# Mutating an antibody Fv against a DUF433 domain-containing protein

The starting design is an antibody Fv that sits against helices and adjoining loops of a DUF433 domain-containing protein. All structures and binding changes described here come from a computational assessment of predicted interfaces, and none is measured.

Target: MNHPAPAFGVPAPVVAHLSPPQRRYPRDTPLLERIVVDPEIVHGRPVVRGTRMRVADVLALLAAGSSVAEILEDYPYLTEDDIRACLQYAAAQVDHAILITS

Starting design: VH: QVQLQESGPGLVAPSQSLSITCTVSGFSLLPYPLNWVRQPPGKGLEWLGMILVDLDTAYNSALKSRLSISKDNSKSQVFLKMNSLHTDDTARYYCARSRSRRFDYWGQGTTLTVSS VL: DIVLTQSPASLSASVGETVTITCRASGNIDTYLAWYQQKQGKSPQLLVYSASKLKDGVPSRFSGSGSGTQYSLKINSLQPEDFGSYYCQHRSGTEWTFGGGTKLEIK

In silico complex, binder last:
């Protein structure tokens, strides 16, 4: 069962009716469908579907200077699109106005 | 500065279990695989296993039935447990951080002697 | 799985000499090979990865080469600090393997 990706700035997709875990996706599946928020998985942190790999973990590896190829060598159950999905998810999550009052 | 430091019991009787802790500092443990390697006196290096960022583990296939690796990211610690010790398990035990098919940082190692 | 066979097992040489240590893989490893130096009583330290890439800070007198199943570590103009043991390493899937080691001793 797939849910549409949430609107920008809206809570992450519902996971209650997920299909059995799969690491393959239909062609042209939106990247954000690869990211799941499930209270039962890593305390509700965003993860790559079918794994316990947090979006934050992927970002930390990239920030430490790992290339996509290096990450896929260490975590062969991930795909390049999973990493792109982590980047797209993070970009959406930080794309909010920040109000600063003096 | 990146540092890894092993601590363990030093001396253990045969048939008992080993528990060794690797404490890291100078980097976040979270994104890096951590490996255990041992070296018997006067012999070469033997990889034991690793724990990945997603808490998945992999082990040397010859030793898999006796090994367990876990970690606690909040304490910056990785743990090695080895059951059913033999005198042949006497060795220096290292933890090492890996990245892209290489170990870029090693601890100083801790010596385990298995003797009655 | 891949087995790494190092030769020679030990080697004596003098300061200023050039030595070559070899590592043979039981199957093609596509240059996925690292070399480590271990001085007596110390932890191993990375020298070379991807067969020929020097880790930052490693002197240029060290060089790695090879492809397929045959790999070498060359040390030009040996210095007193170069004596110790050398190990090759490969990772296949999720399992890491070390060669048996080469002990380099002062003559």
């Amino acid at each position: 069962m797939n849910h549409p990706a949430p609107a920008f700035g809206v809570p992450a997709p519902v996971v209650a009716h997920l299909s059995p875990p799969q690491r393959r996706y239909p062609r042209d599946t939106p990247l954000l469908e690869r990211i799941v928020v499930d209270p039962e998985i890593v305390h509700g942190r965003p993860v790559v579907r079918g794994t316990r790999m947090r979006v934050a973990d992927v970002l930390a590896l990239l920030a430490a200077g790992s290339s996509v190829a290096e990450i896929l060598e260490d975590y062969p159950y991930l795909t390049e699109d999973d990493i792109r999905a982590c980047l797209q998810y993070a970009a959406a999550q930080v794309d909010h106005a920040i109000l600063i009052t003096s | 500065q990146v540092q890894l430091q092993e601590s363990g019991p030093g001396l253990v009787a045969p048939s008992q279990s080993l528990s060794i802790t690797c404490t890291v500092s100078g980097f976040s443990l979270l994104p890096y695989p951590l490996n255990w390697v041992r070296q018997p006196p006067g012999k070469g290096l033997e990889w034991l296993g690793m724990i990945l960022v997603d808490l998945d583990t992999a082990y040397n296939s010859a030793l898999k039935s006796r090994l367990s690796i876990s970690k606690d990211n909040s304490k910056s610690q990785v743990f090695l447990k080895m059951n059913s010790l033999h005198t042949d398990d006497t060795a220096r035990y290292y933890c090492a951080r890996s990245r892209s098919r290489r170990f870029d940082y090693w601890g100083q190692g801790t010596t385990l002697t298995v003797s009655s | 799985d891949i087995v790494l066979t190092q030769s020679p097992a030990s080697l004596s040489a003098s300061v200023g000499e050039t030595v070559t240590i070899t590592c043979r893989a039981s199957g093609n490893i596509d240059t996925y090979l690292a070399w480590y130096q271990q001085k007596q009583g110390k932890s191993p330290q990375l020298l070379v990865y991807s067969a020929s890439k020097l880790k930052d800070g490693v002197p240029s007198r060290f060089s790695g080469s090879g492809s397929g199943t045959q790999y070498s570590l060359k040390i030009n103009s040996l210095q007193p600090e170069d004596f110790g043991s050398y190990y090759c390493q490969h990772r296949s899937g999720t399992e890491w393997t070390f060669g048996g080691g080469t002990k380099l001793e002062i003559k």

Binder residues carry H: for the heavy chain or L: for the light, and target residues have no prefix. Numbering is sequential along each chain.

The heavy chain makes most of the contacts. In CDR-H1, H:P31 rests on the helical residues A60 and L61. CDR-H2 lies against R52, M53, D57 and Y75 and hydrogen-bonds to Y77. CDR-H3 reaches G65 and the acidic E70 and E73, while L:R91 forms a salt bridge with D74. Each trial mutates the best design so far, called the template, and is compared with it.

## H:R101T

H:R101 lies against E73 and forms a salt bridge with it. The H:R101T variant is predicted to engage the target far less strongly than the template does. It has no reliable pose, so its contacts are unknown. This template probably depends on the charge pair, which a short, neutral threonine cannot supply.

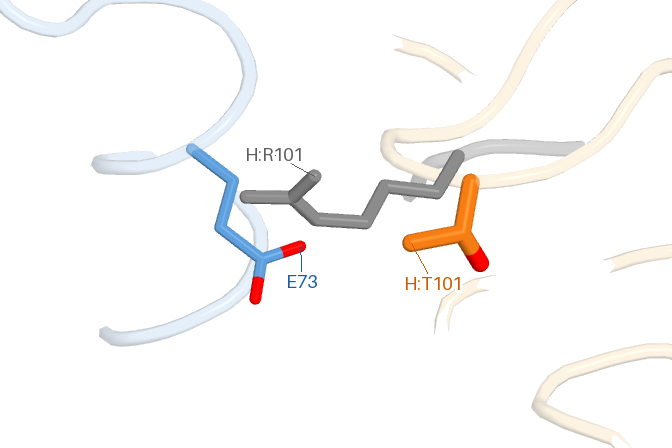
H:R101T overlaid on the template's pose near E73, with the old side chain gray, the new one orange and the target's residues blue. These views use one predicted model apiece and draw its polar contacts as dashes; some don't hold up in repeat predictions, and the text doesn't count them.

## H:P31A

This mutation trims the proline resting on A60 and L61 to alanine. Predicted binding is essentially flat, and the template stays. Alanine only grazes A60, L61 and A64, but H:V53 gains contact with L61, H:D54 with M53 and L:R91 with the D74 backbone, which may offset the looser fit.

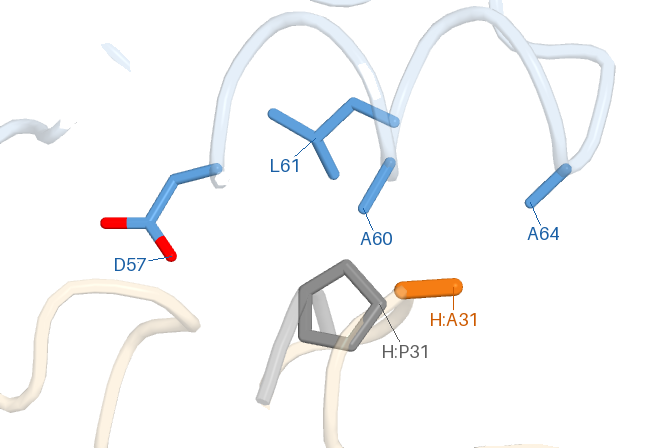
H:P31A beside target residues D57, A60, L61 and A64.

## L:T94N

L:T94, in CDR-L3, has no lasting contact with the target. The change to asparagine does not appreciably alter computed affinity and is set aside. Asparagine makes no steady contact either, as might be expected of a polar exchange away from the interface.

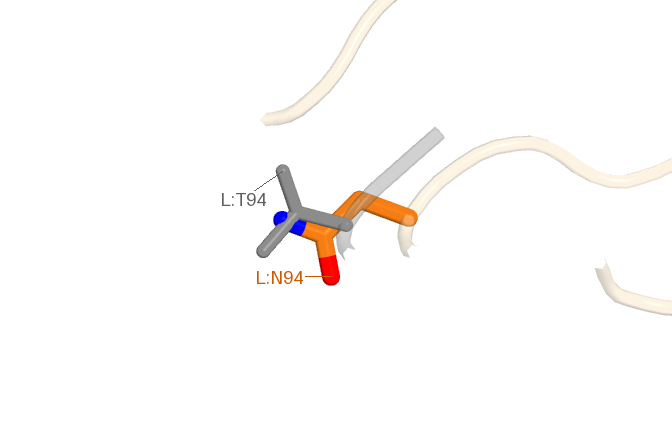
L:T94N, with no target residue close enough to draw.

## H:D54L

H:D54 touches R52 and hydrogen-bonds to Y77. If leucine is introduced, the predicted verdict is impaired binding, so aspartate stays. The variant cannot be placed with confidence, but a leucine side chain cannot hydrogen-bond, and losing the link to Y77 is a plausible cause.

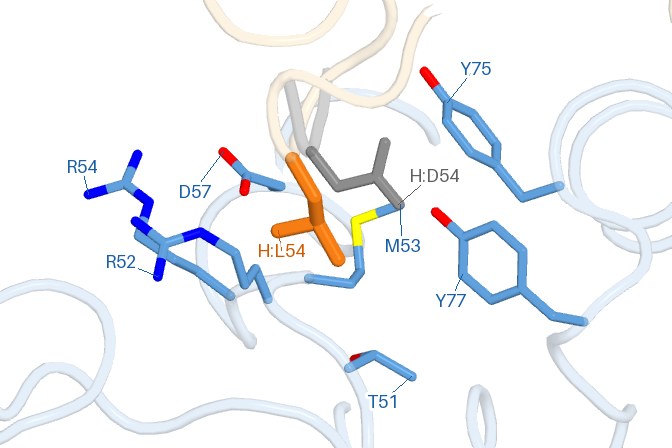
H:D54L overlaid on the template's pose near R52, M53, Y75 and Y77.

## H:L52F

H:L52 leans on the ring of Y75. Against the template, the phenylalanine variant's modelled binding is judged better, and it becomes the new template. H:F52 keeps the same partner, and H:D54 gains contact with M53. An aromatic ring probably offers the tyrosine a broader packing surface than leucine does.

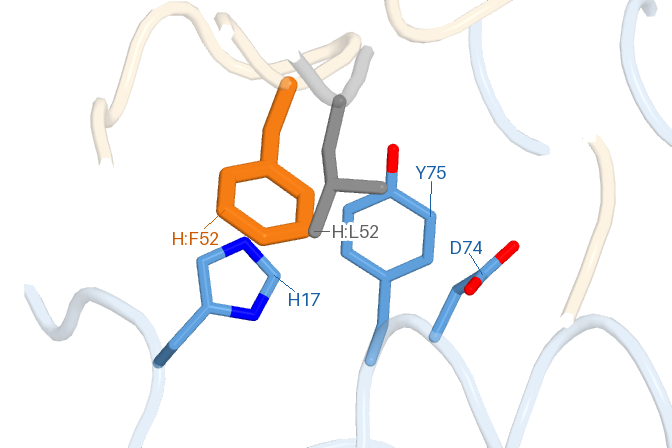
H:L52F beside target residues H17, D74 and Y75.

## L:Y32K

L:Y32, in CDR-L1, only brushes E73. The lysine variant is predicted to engage the target less strongly than the template, which is retained. Despite its complementary charge, lysine finds no steady partner, and the pose shifts. The tyrosine may help seat this version of the interface, although its slight contact explains little.

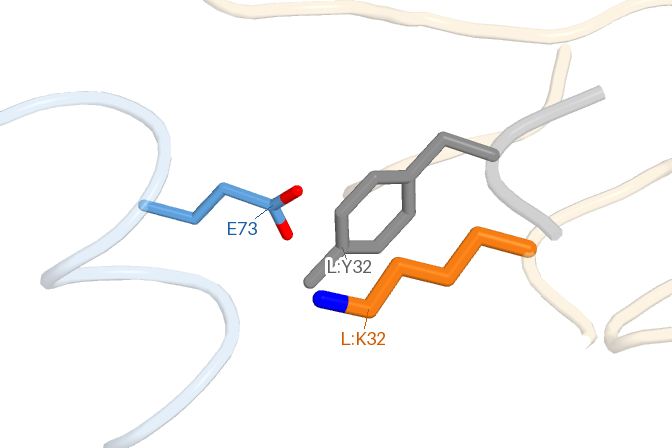
L:Y32K beside target residue E73.

## H:V53I

In the current template, H:V53 contacts Y75 through both packing and a backbone hydrogen bond. For H:V53I, predicted binding is up, and the mutation is carried forward. Isoleucine preserves both interactions and also reaches M53, D57 and L61. Its extra carbon seems to fill a largely nonpolar recess, outweighing the loss of a backbone hydrogen bond from H:S100 to D74.

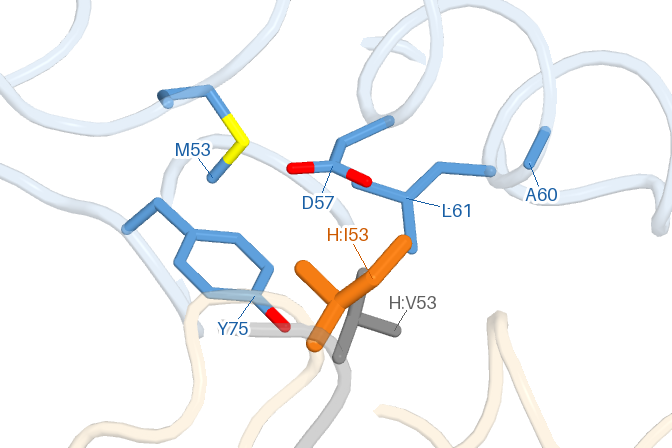
H:V53I among target residues M53, D57, A60, L61 and Y75.

## H:Y32W, H:I53F, H:D54V and H:T57L

H:Y32 rests on A64, H:I53 fills the recess, H:D54 touches Y75 and bonds to Y77, and H:T57 has no stable contact. Together, the four mutations greatly decrease predicted affinity and are discarded. No dependable pose emerges. Crowding by the larger rings and loss of the Y77 bond are both possible, but the trial isolates neither.

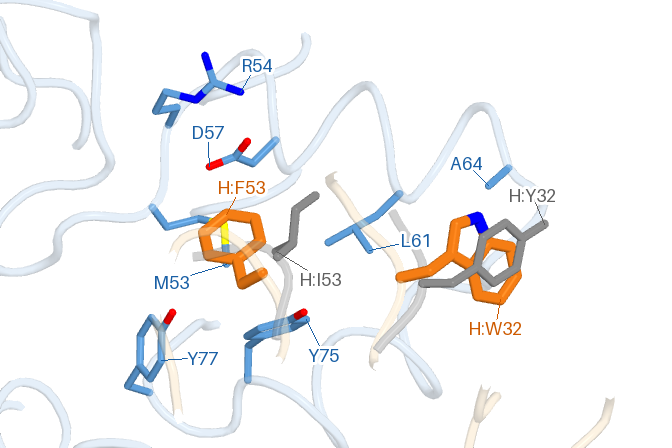
H:I53F and H:Y32W overlaid on the template's pose near M53, D57, L61, A64 and Y75.

## H:I53Y

Here H:I53, in contact with M53, D57, L61 and Y75, is mutated alone. With tyrosine introduced, the computed verdict is severe impairment, and isoleucine stays. The pose is again uncertain. A recess that takes valine and prefers isoleucine is probably too tight for a rigid ring with a hydroxyl, and bulk may also have counted against phenylalanine in the preceding trial.

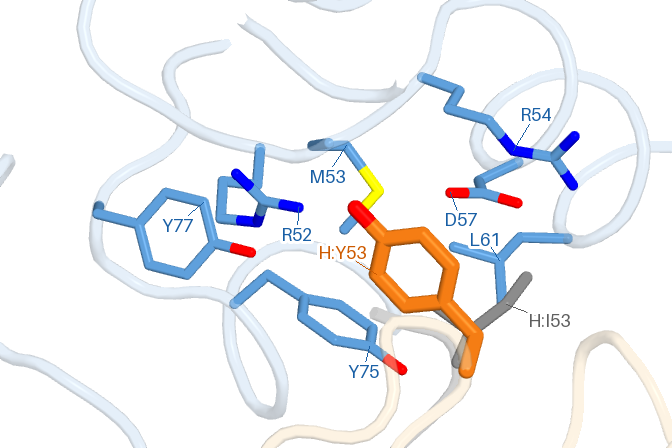
H:I53Y overlaid on the template's pose near M53, D57, L61 and Y75.

## H:P33I

H:P33 makes only glancing contact with D74. The isoleucine variant is judged better in predicted binding and takes over as the template. H:I33 packs against D74, and H:S100 regains its backbone hydrogen bond to that residue, while H:F52 gives up a contact there. The branched side chain likely closes a gap that the compact proline leaves open.

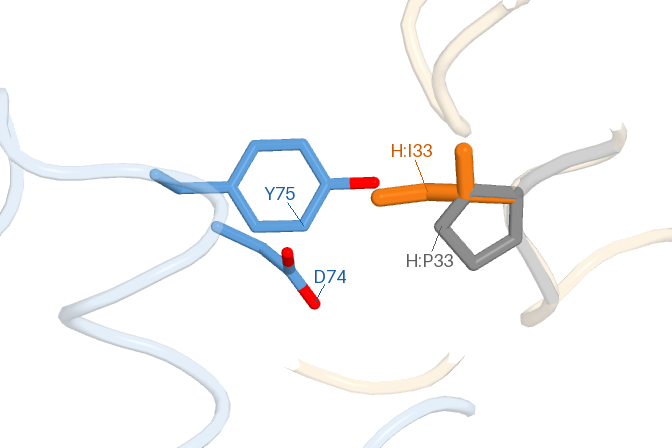
H:P33I beside target residues D74 and Y75.

## H:L30H

H:L30 sits against A60. The histidine variant is expected to engage the target more strongly than the template does, and it is adopted. H:H30 trades the nonpolar contact for a hydrogen bond to D57, suggesting that this side of the helix rewards a donor able to reach the carboxylate.

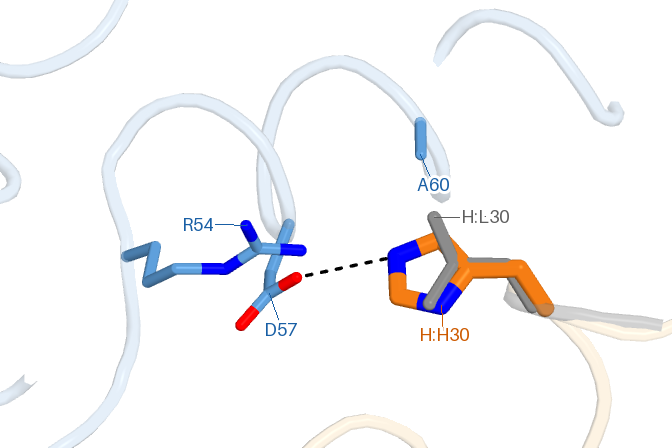
H:L30H beside target residues R54, D57 and A60.

## H:H30Y

Tyrosine now replaces the histidine bonded to D57. The prediction is that binding stays about level, so the template keeps histidine. H:Y30 hydrogen-bonds to both R54 and D57 and touches A60, while H:I33 gains contact with Y75. The added contacts bring no clear benefit, perhaps because the D57 bond common to both residues matters most.

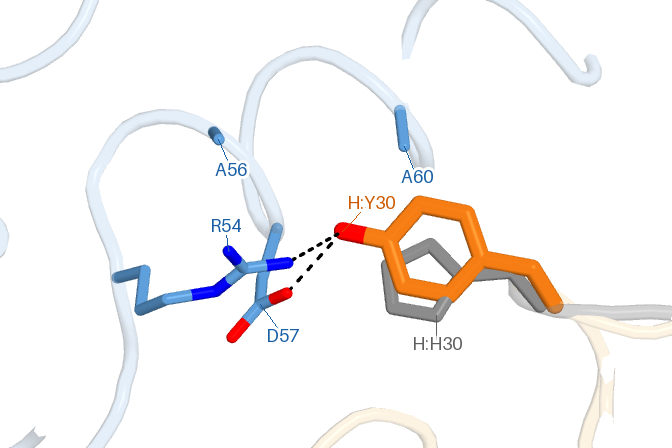
H:H30Y beside target residues R54, A56, D57 and A60.

## H:P31Y, H:F52Y, H:R99K and H:R101F

H:P31 covers A60, L61 and A64, and H:F52 meets Y75. H:R99 bonds to the backbones of A64 and G65, lies along S66 and E70, and forms a salt bridge with E70, whereas H:R101 now only skims E73. The combined change sharply decreases modelled affinity and is dropped. Without a trustworthy pose or separate tests, the cause is unresolved. Lysine may fail to reproduce arginine's spread of hydrogen bonds, or tyrosine at H:31 may crowd the helix.

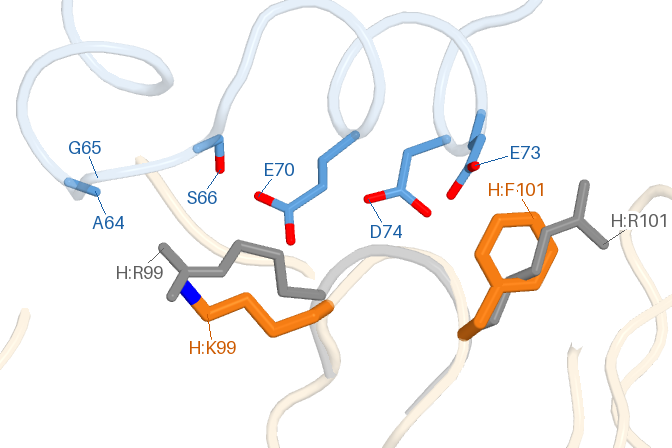
H:R99K and H:R101F overlaid on the template's pose near A64, G65, S66, E70 and E73.

## H:Y32V

H:Y32 lies against A64 and hydrogen-bonds to its backbone. If valine is introduced, binding is predicted to suffer, so tyrosine remains. Valine keeps no steady hold on the target, and H:R99 also loses its bond to the A64 backbone. The tyrosine thus appears both to grip the target and to help position CDR-H3.

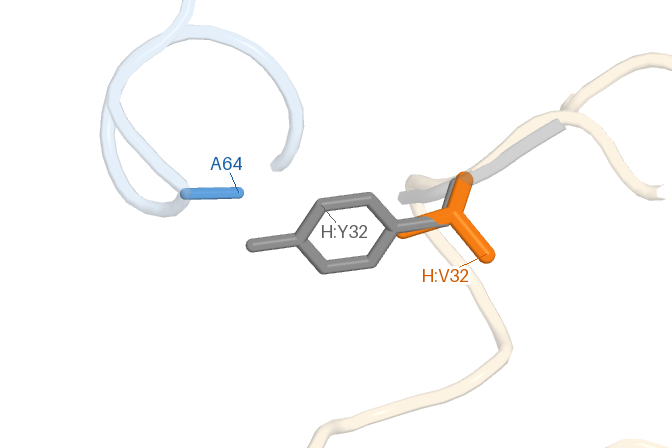
H:Y32V beside target residue A64.

## H:H30Y, H:R101T, L:Y32K and L:T94N

In the template, H:H30 bonds to D57, H:R101 and L:Y32 each graze E73, and L:T94 has no steady partner. The combined variant's computed binding is judged better, and all four mutations are kept.

H:Y30 bonds to R54 and D57 and packs against D57 and A60. H:T101 rests on E73, L:K32 forms a salt bridge with it, and L:N94 remains unengaged. Nearby, H:R99 gains a hydrogen bond to S66 but loses its E70 salt bridge, and H:S100 exchanges its hydrogen bond to E73 for packing.

Tried singly on earlier templates, these mutations were predicted to be neutral or harmful. One interpretation is that threonine makes room for lysine to reach E73, while lysine replaces the charge removed with arginine. However, the template has also changed, and H:R101 had already lost its salt bridge, so no single mutation or pair can be credited.

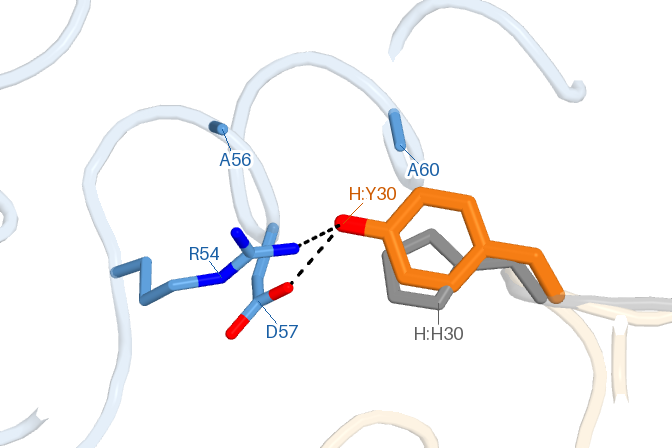
H:H30Y near target residues R54, A56, D57 and A60.

## The design with H:L30Y, H:P33I, H:L52F, H:V53I, H:R101T, L:Y32K and L:T94N

This last variant is the best overall. Its interface is modelled with confidence, and it is predicted to bind far better than the starting design.

Final design: VH: QVQLQESGPGLVAPSQSLSITCTVSGFSLYPYILNWVRQPPGKGLEWLGMIFIDLDTAYNSALKSRLSISKDNSKSQVFLKMNSLHTDDTARYYCARSRSTRFDYWGQGTTLTVSS VL: DIVLTQSPASLSASVGETVTITCRASGNIDTKLAWYQQKQGKSPQLLVYSASKLKDGVPSRFSGSGSGTQYSLKINSLQPEDFGSYYCQHRSGNEWTFGGGTKLEIK

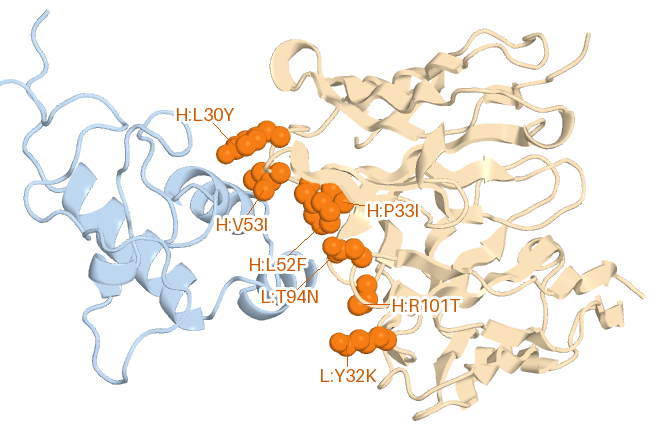
The whole final complex, with the target pale blue, the binder pale orange and the side chains that differ from the start as orange spheres.

The predictions favor close nonpolar packing around Y75: an aromatic ring at H:52, isoleucine at H:53 reaching toward M53 and L61, and isoleucine at H:33 over D74. Around this core they favor hydrogen bonds, from histidine or tyrosine at H:30 to D57, from tyrosine at H:32 to the A64 backbone, and between aspartate at H:54 and Y77. A small residue, proline or alanine, suffices at H:31.

The target's acidic patch is met by positive side chains. In the final model, H:R102 pairs with E70, L:K32 with E73 and L:R91 with D74, while H:R99 holds the backbone of A64 and G65. The partner for E73 can apparently come from either chain, provided its surroundings let it reach.

The predictions disfavor a bulky ring at H:53, aliphatic replacements for the hydrogen-bonding residues at H:32 and H:54, and removal of a salt bridge to E73 with nothing in its place.